Engineer: What is the target?

Analyst: It is a DUF5640 domain-containing protein from Bacilli, possibly just one domain of it. The binder is a 66-residue minibinder with two helices.

Engineer: The target sequence is: MSCFAFFTIFLLTACGASTQDNLQSQKWNVVATNGEAYTASFGQDTITFTFAGISMGFSYSIDGDVLTMERQDSDEGPISFNIEKNSDEYTFTAQTEDVKDQYGDLTLSEAK

The starting binder is: SEEEKEAKKAALASIFLNFTKMIKQYYRERIKEEEDEEEKEELREEKKRILQAIQQIFRAAYNAIN

Structure prediction before any mutation:
Amino acid sequence: MSCFAFFTIFLLTACGASTQDNLQSQKWNVVATNGEAYTASFGQDTITFTFAGISMGFSYSIDGDVLTMERQDSDEGPISFNIEKNSDEYTFTAQTEDVKDQYGDLTLSEAK
Amino acid sequence: SEEEKEAKKAALASIFLNFTKMIKQYYRERIKEEEDEEEKEELREEKKRILQAIQQIFRAAYNAIN
């Protein structure tokens, strides 16, 4: 009897990953309010931002509607954004003014 | 050679990333020291223009290696 309750809980957990799965499904054009622009590719635990063949890697995790990322080869601490989906776009809003000043708010649209 | 092109690209990437970091650190300190909100916004707009120009310059430099 306990095995069926376990399977039910397992299925509900699987439904909670749709945001990360959608981000991983394609590349994104990123425009930042700090004046920078990139393309982004979401792996399982790493975001790669690319500009003119130059790549920057961040480790990341998503918990609910919060993205936290950290630059892989830097002493900078983790930075966090609130995720909002608007039709076919995502907006990553910086959680602090310092993050907004350094990275900006990000708008992600489908890369073709 | 392809090995020389890749070395130039890696050097260019390092220069771009370090220069961008220096610009962001400079403006972070300048904005932090400024008390007037209007002057802070002028500094943010100046930083934005410089970061955009840096990306344009380095995109051109990177493409010239290919």

Where does it sit?

Analyst: It lies across target strands and loops that include acidic Glu36 and hydrophobic Phe51, Ile54 and Met56, and reaches a helical patch carrying Asp98, Asp101 and Gln102. Every structure and every effect on binding here is a computational prediction, and none is measured.

Engineer: Can I order F16R/K24F/K48E without worrying about losing binding?

Analyst: No, predicted binding drops sharply. In the starting binder, Phe16 rests on target Phe51 and Ile54, Lys24 forms a salt bridge with target Glu36, and Lys48 lies against target Asn34 and Gly35. The variant has no reliable pose. Putting charge on a hydrophobic patch and removing a salt bridge could both hurt, but their effects can't be separated.

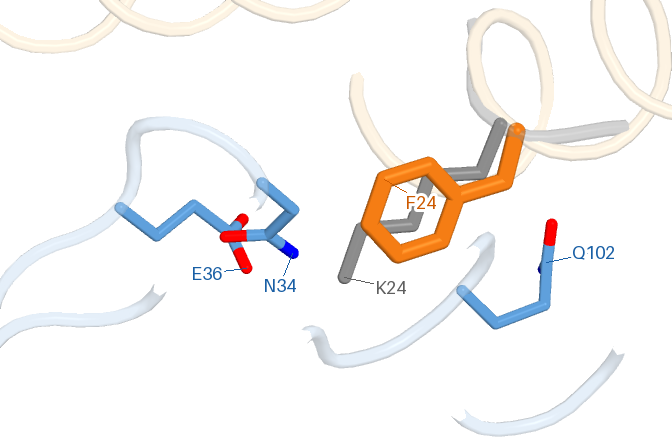
K24F is overlaid on the earlier design's pose near target Asn34, Glu36 and Gln102, with the old side chain gray, the new one orange and target residues blue. Throughout, dashed lines are the polar contacts of just the one model drawn; some don't hold up in repeat predictions, and the text doesn't count them.

Engineer: Does K48V/L51I/Y62I help or hurt?

Analyst: It hurts predicted binding. On the second helix, Val48 keeps target Asn34 but loses Gly35, and Ile51 shifts from Asn34 and Glu36 to Gly35 and Glu36. Binder Tyr62 covers target Ala52, Gly53 and Ile54, whereas Ile62 only grazes Ala52. Binder Arg28 also loses its salt bridge to target Asp98. These branched side chains may have too little reach.

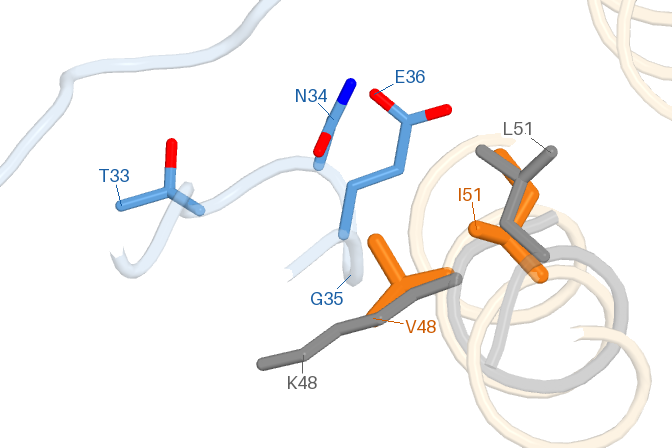
K48V and L51I are shown with target Thr33, Asn34, Gly35 and Glu36.

Engineer: With A13S/L51F/Y62F, does the binder become less sticky toward the target?

Analyst: Yes, far less sticky in the prediction, with no dependable pose. Binder Ala13 originally touches target Ile54, where serine is more polar. Phenylalanine adds bulk at binder position 51 and removes the hydroxyl at 62. Any of these might contribute.

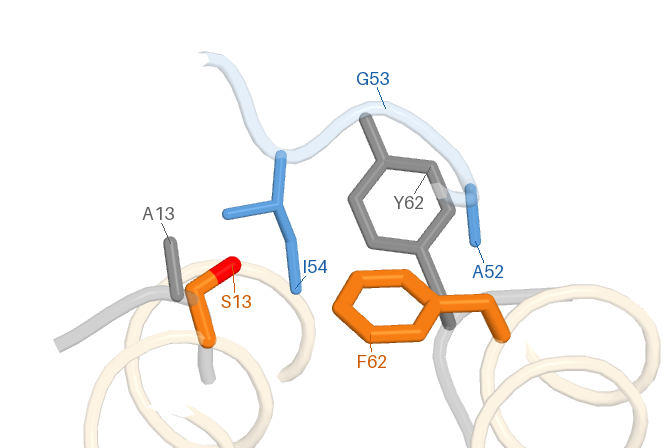
Y62F and A13S are shown with target Ala52, Gly53 and Ile54.

Engineer: Is binding lower or higher after K48Y?

Analyst: Neither; predicted binding is essentially the same. Tyrosine keeps the lysine's contacts with target Asn34 and Gly35 and adds Thr33, which suggests that positive charge is dispensable here. The starting design remains the current lead.

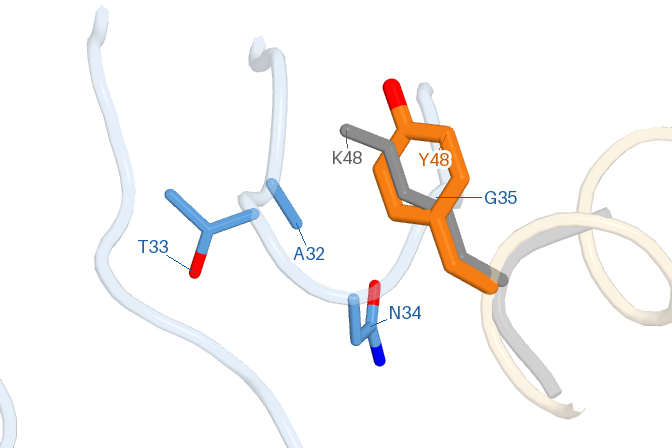
K48Y is shown with target Ala32, Thr33, Asn34 and Gly35.

Engineer: Can I order Q52L without risking binding?

Analyst: No, binding is expected to fall steeply. Binder Gln52 sits against target Gly35, and leucine alone leaves the complex without a credible pose. Glycine exposes its polar backbone, which may suit an amide better than a branched hydrocarbon.

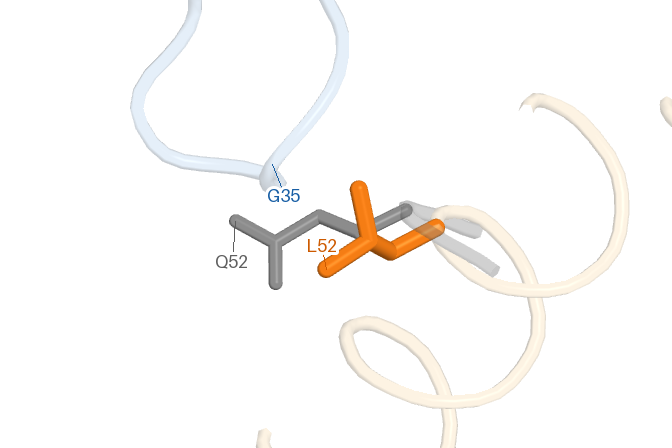
Q52L is shown with target Gly35.

Engineer: Does K9L/Q25E help or hurt?

Analyst: It helps predicted binding, and this variant becomes the current lead. Neither position, both on the first helix, touches the target consistently before or after, so contacts don't explain the gain.

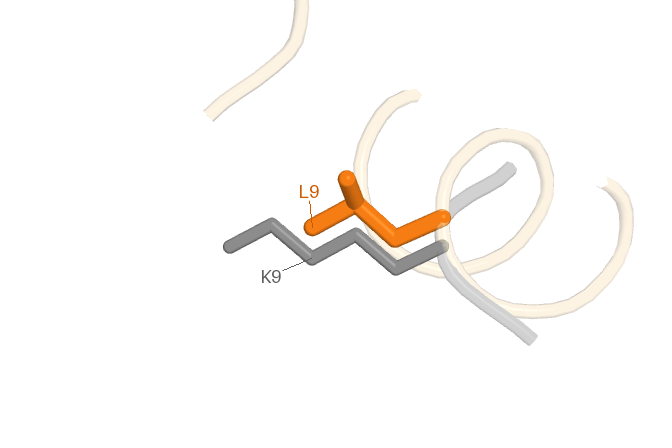
K9L is shown, with no target residue close enough to draw.

Engineer: Does F16Y make the binder less sticky?

Analyst: No, it is predicted to be stickier, and Tyr16 joins the current lead. The ring still lies on target Phe51 and Ile54, although binder Lys24 loses a hydrogen bond to the backbone of target Gln102. The hydroxyl may suit the polar edge of this patch, but no new bond appears to confirm that.

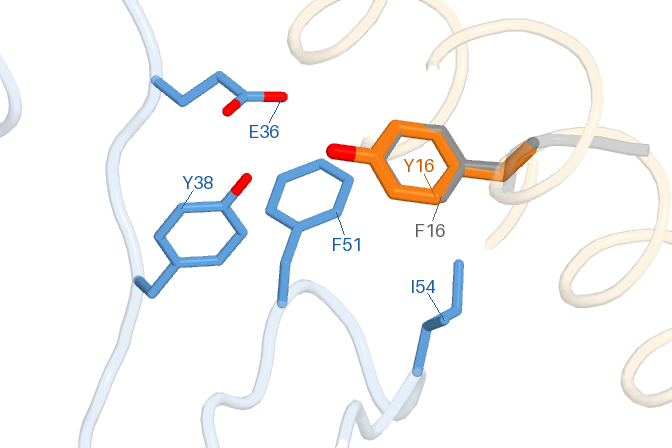
F16Y is shown with target Glu36, Tyr38, Phe51 and Ile54.

Engineer: Is binding lower or higher after K48A/Q55L?

Analyst: Much lower by prediction, and no trustworthy pose emerges. In the current lead, Gln55 touches target Glu36 and Phe51 and hydrogen-bonds to the backbone of Ala37. Leucine can't make that bond, while alanine removes most of the binder side chain that meets target Asn34 and Gly35. Either loss could matter.

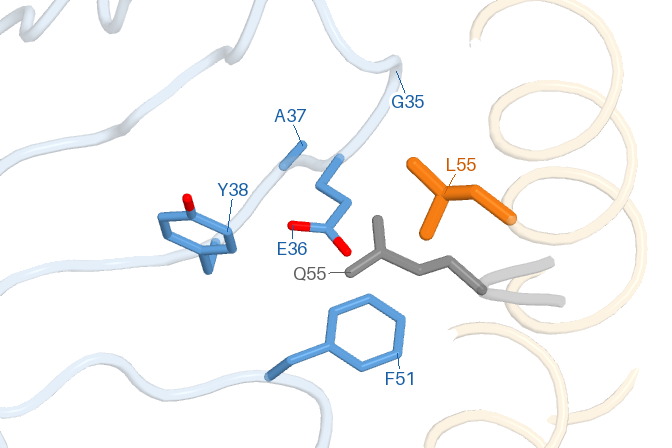
Q55L is shown with target Gly35, Glu36, Ala37, Tyr38 and Phe51.

Engineer: Can I order L17V/K24S and expect to keep binding?

Analyst: No, predicted binding falls a long way. Binder Leu17 spans target Ile54 and Met56, but valine reaches only Met56. Ser24 gives up the salt bridge to target Glu36 and just brushes Gln102. Binder Tyr16 gains a hydrogen bond to Glu36, apparently too little to make up for the shorter side chains.

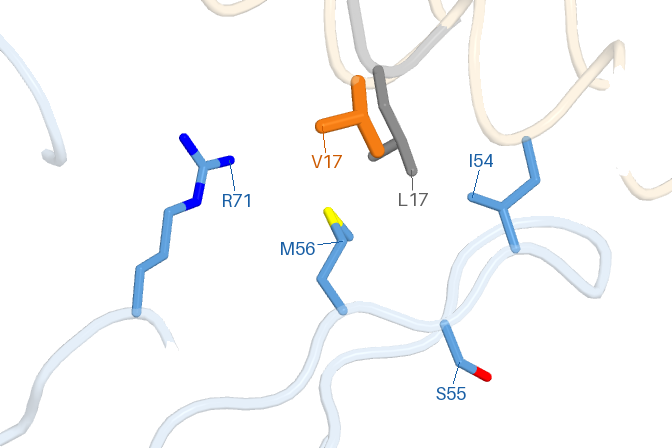
L17V is shown with target Ile54, Ser55, Met56 and Arg71.

Engineer: Does K47L/R49H/Q56R help or hurt?

Analyst: It helps, according to the prediction, and all three substitutions enter the current lead. Binder Lys47 hydrogen-bonds to the backbone of target Asp101, whereas leucine only skims Asp101 and Asn34. Binder positions 49 and 56 have no lasting contact either way. Binder Lys24 regains its bond to the target Gln102 backbone, which may contribute, but no single substitution can take the credit.

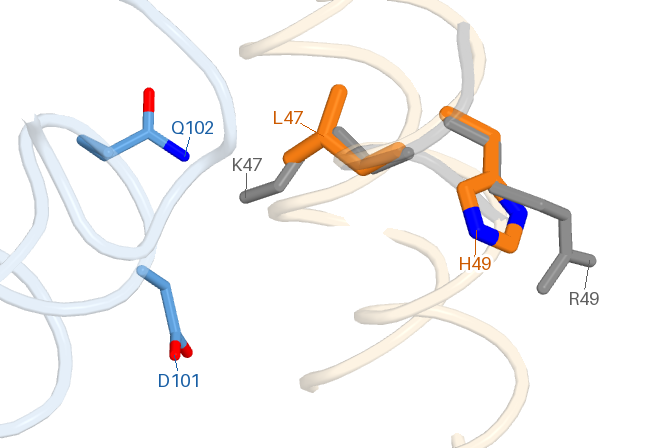
K47L and R49H are shown with target Asp101 and Gln102.

Engineer: With Y62E, does the binder become less sticky?

Analyst: Yes, it is modelled as less sticky. Tyr62 in the current lead covers target Ala52 and Gly53, while glutamate keeps only Ala52. Binder Tyr16 picks up a hydrogen bond to target Glu36 without rescuing the variant. A broad ring probably fits this small-residue loop better than a flexible, charged side chain.

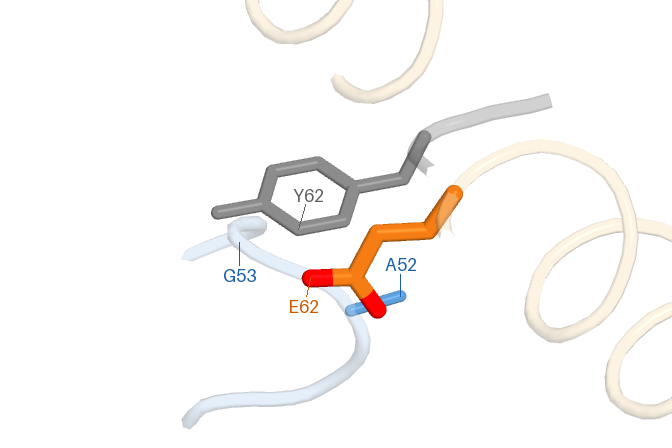
Y62E is shown with target Ala52 and Gly53.

Engineer: Is binding lower or higher after K21A/I23V/I57V?

Analyst: Neither; computed binding is about equal, so the current lead stays. Alanine removes only a glancing contact between binder Lys21 and target Ser74. The other two positions have no regular target contact as isoleucine or valine.

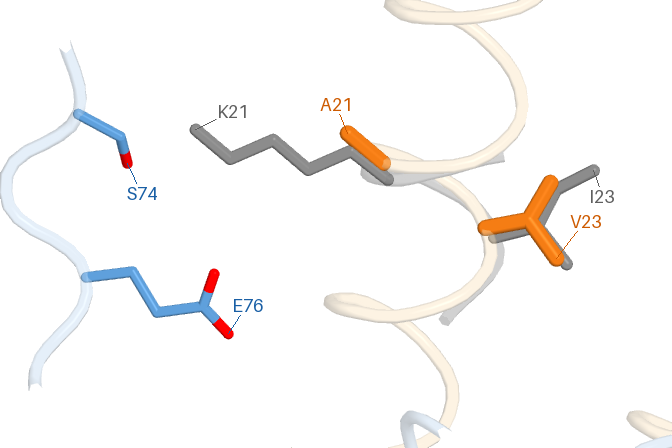
K21A and I23V are shown with target Ser74 and Glu76.

Engineer: Can I order K32R without worrying about binding?

Analyst: Yes, predicted binding holds steady. The substitution preserves the charge on the first helix, and neither side chain engages the target consistently. The current lead keeps Lys32.

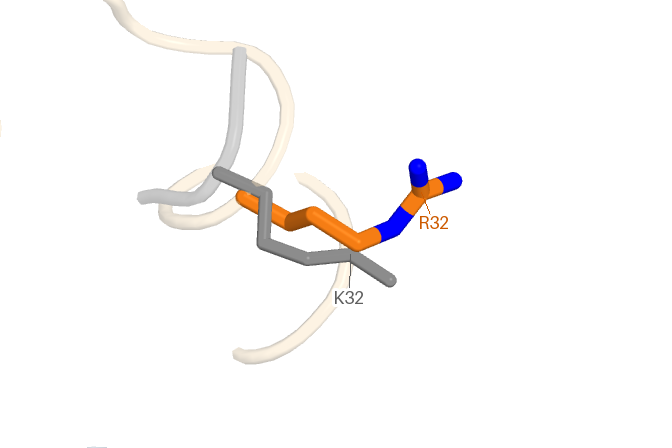
K32R is shown, with no target residue close enough to draw.

Engineer: Does L17W/Q55L help or hurt?

Analyst: It hurts badly in the prediction. Binder Trp17 leaves target Ile54, keeps Met56, reaches Tyr38 and Phe49, and forms a hydrogen bond with Arg71 involving backbone. Binder Leu55 retains only target Phe51, losing Glu36 and the Ala37 backbone bond, and binder Gln52 comes off target Gly35. The tryptophan's new contacts may come at the cost of the second helix's fit, or leucine may be responsible.

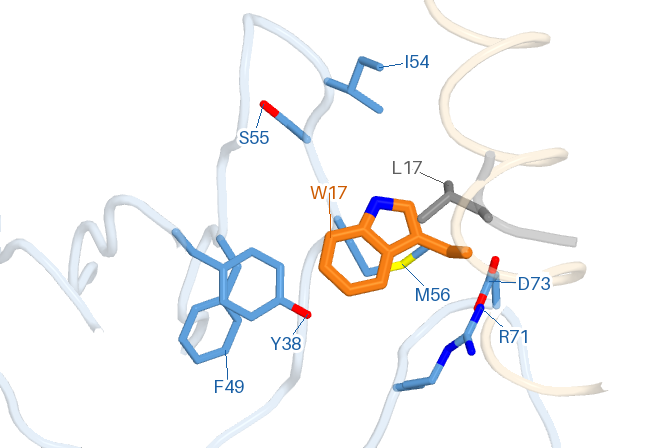
L17W is shown with target Tyr38, Phe49, Ile54, Met56 and Arg71.

Engineer: Does L17M/L51V/Q55F leave the binder less sticky?

Analyst: Yes, predicted stickiness is much reduced. Binder Met17 loses target Ile54, and binder Val51 loses target Asn34. Binder Phe55 touches target Glu36, Ala37 and Phe51 but can't hydrogen-bond as glutamine does. A new salt bridge from binder Arg28 to target Glu76 doesn't appear to offset the combined losses.

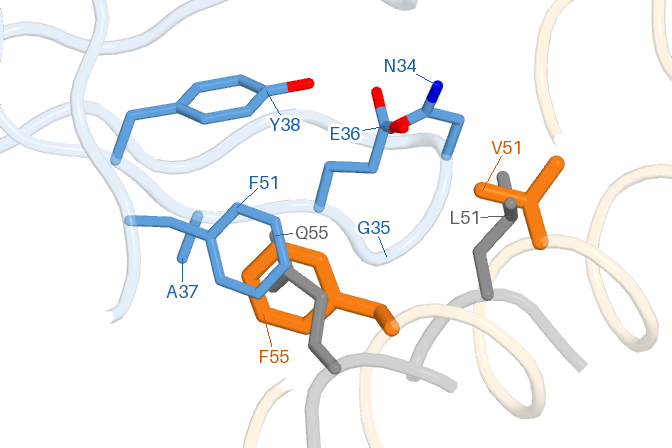
Q55F and L51V are shown with target Asn34, Glu36, Ala37 and Phe51.

Engineer: Is binding lower or higher after I54V on the binder?

Analyst: Neither; it is predicted to be much the same. This second-helix position makes no sustained target contact with either residue. Binder Lys48 slips off target Gly35 at no evident cost, and the current lead is unchanged.

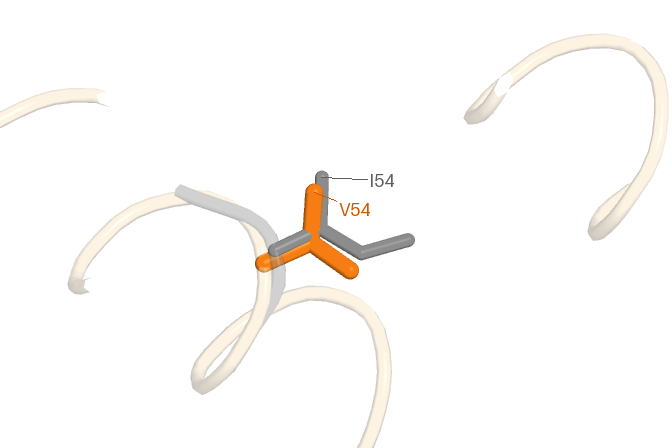
Binder I54V is shown, with no target residue close enough to draw.

Engineer: Can I order R30L without losing binding?

Analyst: Yes, binding is expected to hold. Neither arginine nor leucine at this first-helix position has a stable contact with the target, which probably explains the tolerance. The current lead keeps Arg30.

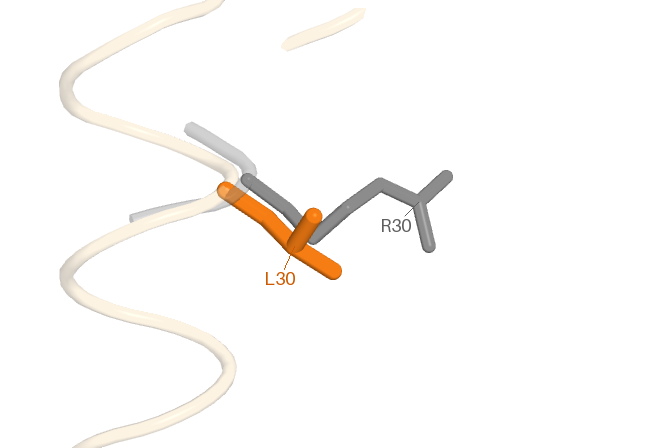
R30L is shown, with no target residue close enough to draw.

Engineer: Does R28E/Q55N/F58L help or hurt?

Analyst: It hurts predicted binding severely, leaving no convincing pose. In the current lead, Arg28 pairs with target Asp98 and touches Gln102, so glutamate would face a like charge. Asparagine keeps the amide of binder Gln55 but may be too short to reach the target Ala37 backbone. Leucine replaces the binder Phe58 ring that rests on target Phe51. All three are plausible causes.

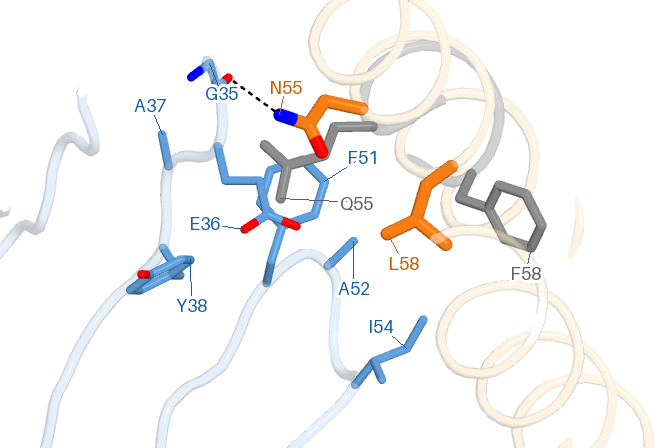
Q55N and F58L are shown with target Glu36, Ala37, Phe51 and Ala52.

Engineer: With R28Q/K48M/Q55H, does the binder become less sticky?

Analyst: Yes, considerably less sticky as modelled. Binder Gln28 touches target Asp98 without the salt bridge, although binder Lys32 forms one instead. Binder Met48 keeps only target Asn34. Binder His55 contacts target Glu36, Ala37 and Phe51 but lacks the backbone hydrogen bond, suggesting that filling this space may not be enough, though the other substitutions cloud that reading.

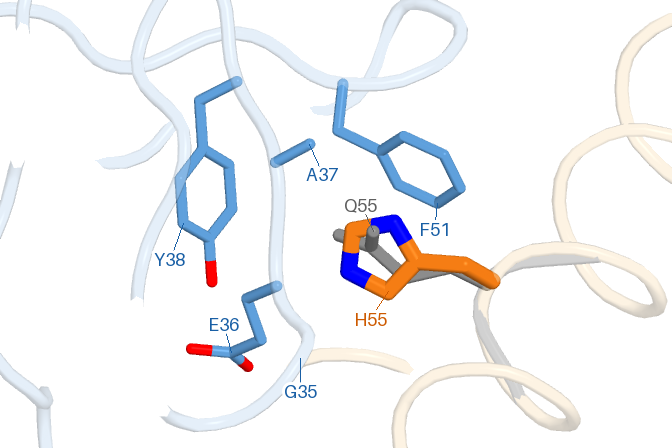
Q55H is shown with target Gly35, Glu36, Ala37, Tyr38 and Phe51.

Engineer: Which design is best overall?

Analyst: The one carrying K9L/F16Y/Q25E/K47L/R49H/Q56R. It is predicted to bind far better than the start, with a confidently modelled interface.

Its sequence is: SEEEKEAKLAALASIYLNFTKMIKEYYRERIKEEEDEEEKEELREELKHILQAIQRIFRAAYNAIN

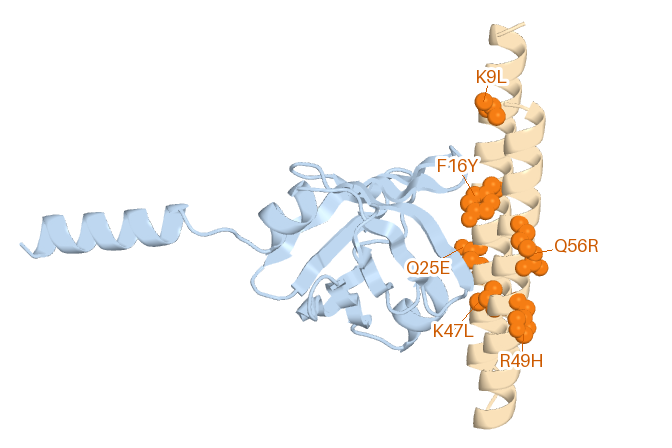
The final complex is shown with the target pale blue, the binder pale orange and the side chains that differ from the start as orange spheres.

Engineer: So what does this target want from a binder?

Analyst: The predictions favor hydrophobic cover over target Phe51, Ile54 and Met56, supplied by binder Ala13, Tyr16, Leu17 and Phe58, with tyrosine preferred to phenylalanine at 16. Binder Tyr62 adds a ring over target Ala52 and Gly53. The favored design also meets the target's acids with long, positive side chains: binder Lys24 pairs with Glu36, Arg28 with Asp98, and Arg44 with Glu97 and Asp101.

Along target Asn34 to Ala37, the predictions favor keeping binder Leu51, Gln52 and Gln55, the last hydrogen-bonding to the target backbone, while binder position 48 accepts lysine or tyrosine. They argue directly against leucine at binder position 52 and glutamate at 62. Replacing binder Leu17, Lys24, Arg28, Leu51 or Gln55 also looks risky, though each changes only alongside other substitutions. Positions with little or no target contact appear the safest to vary.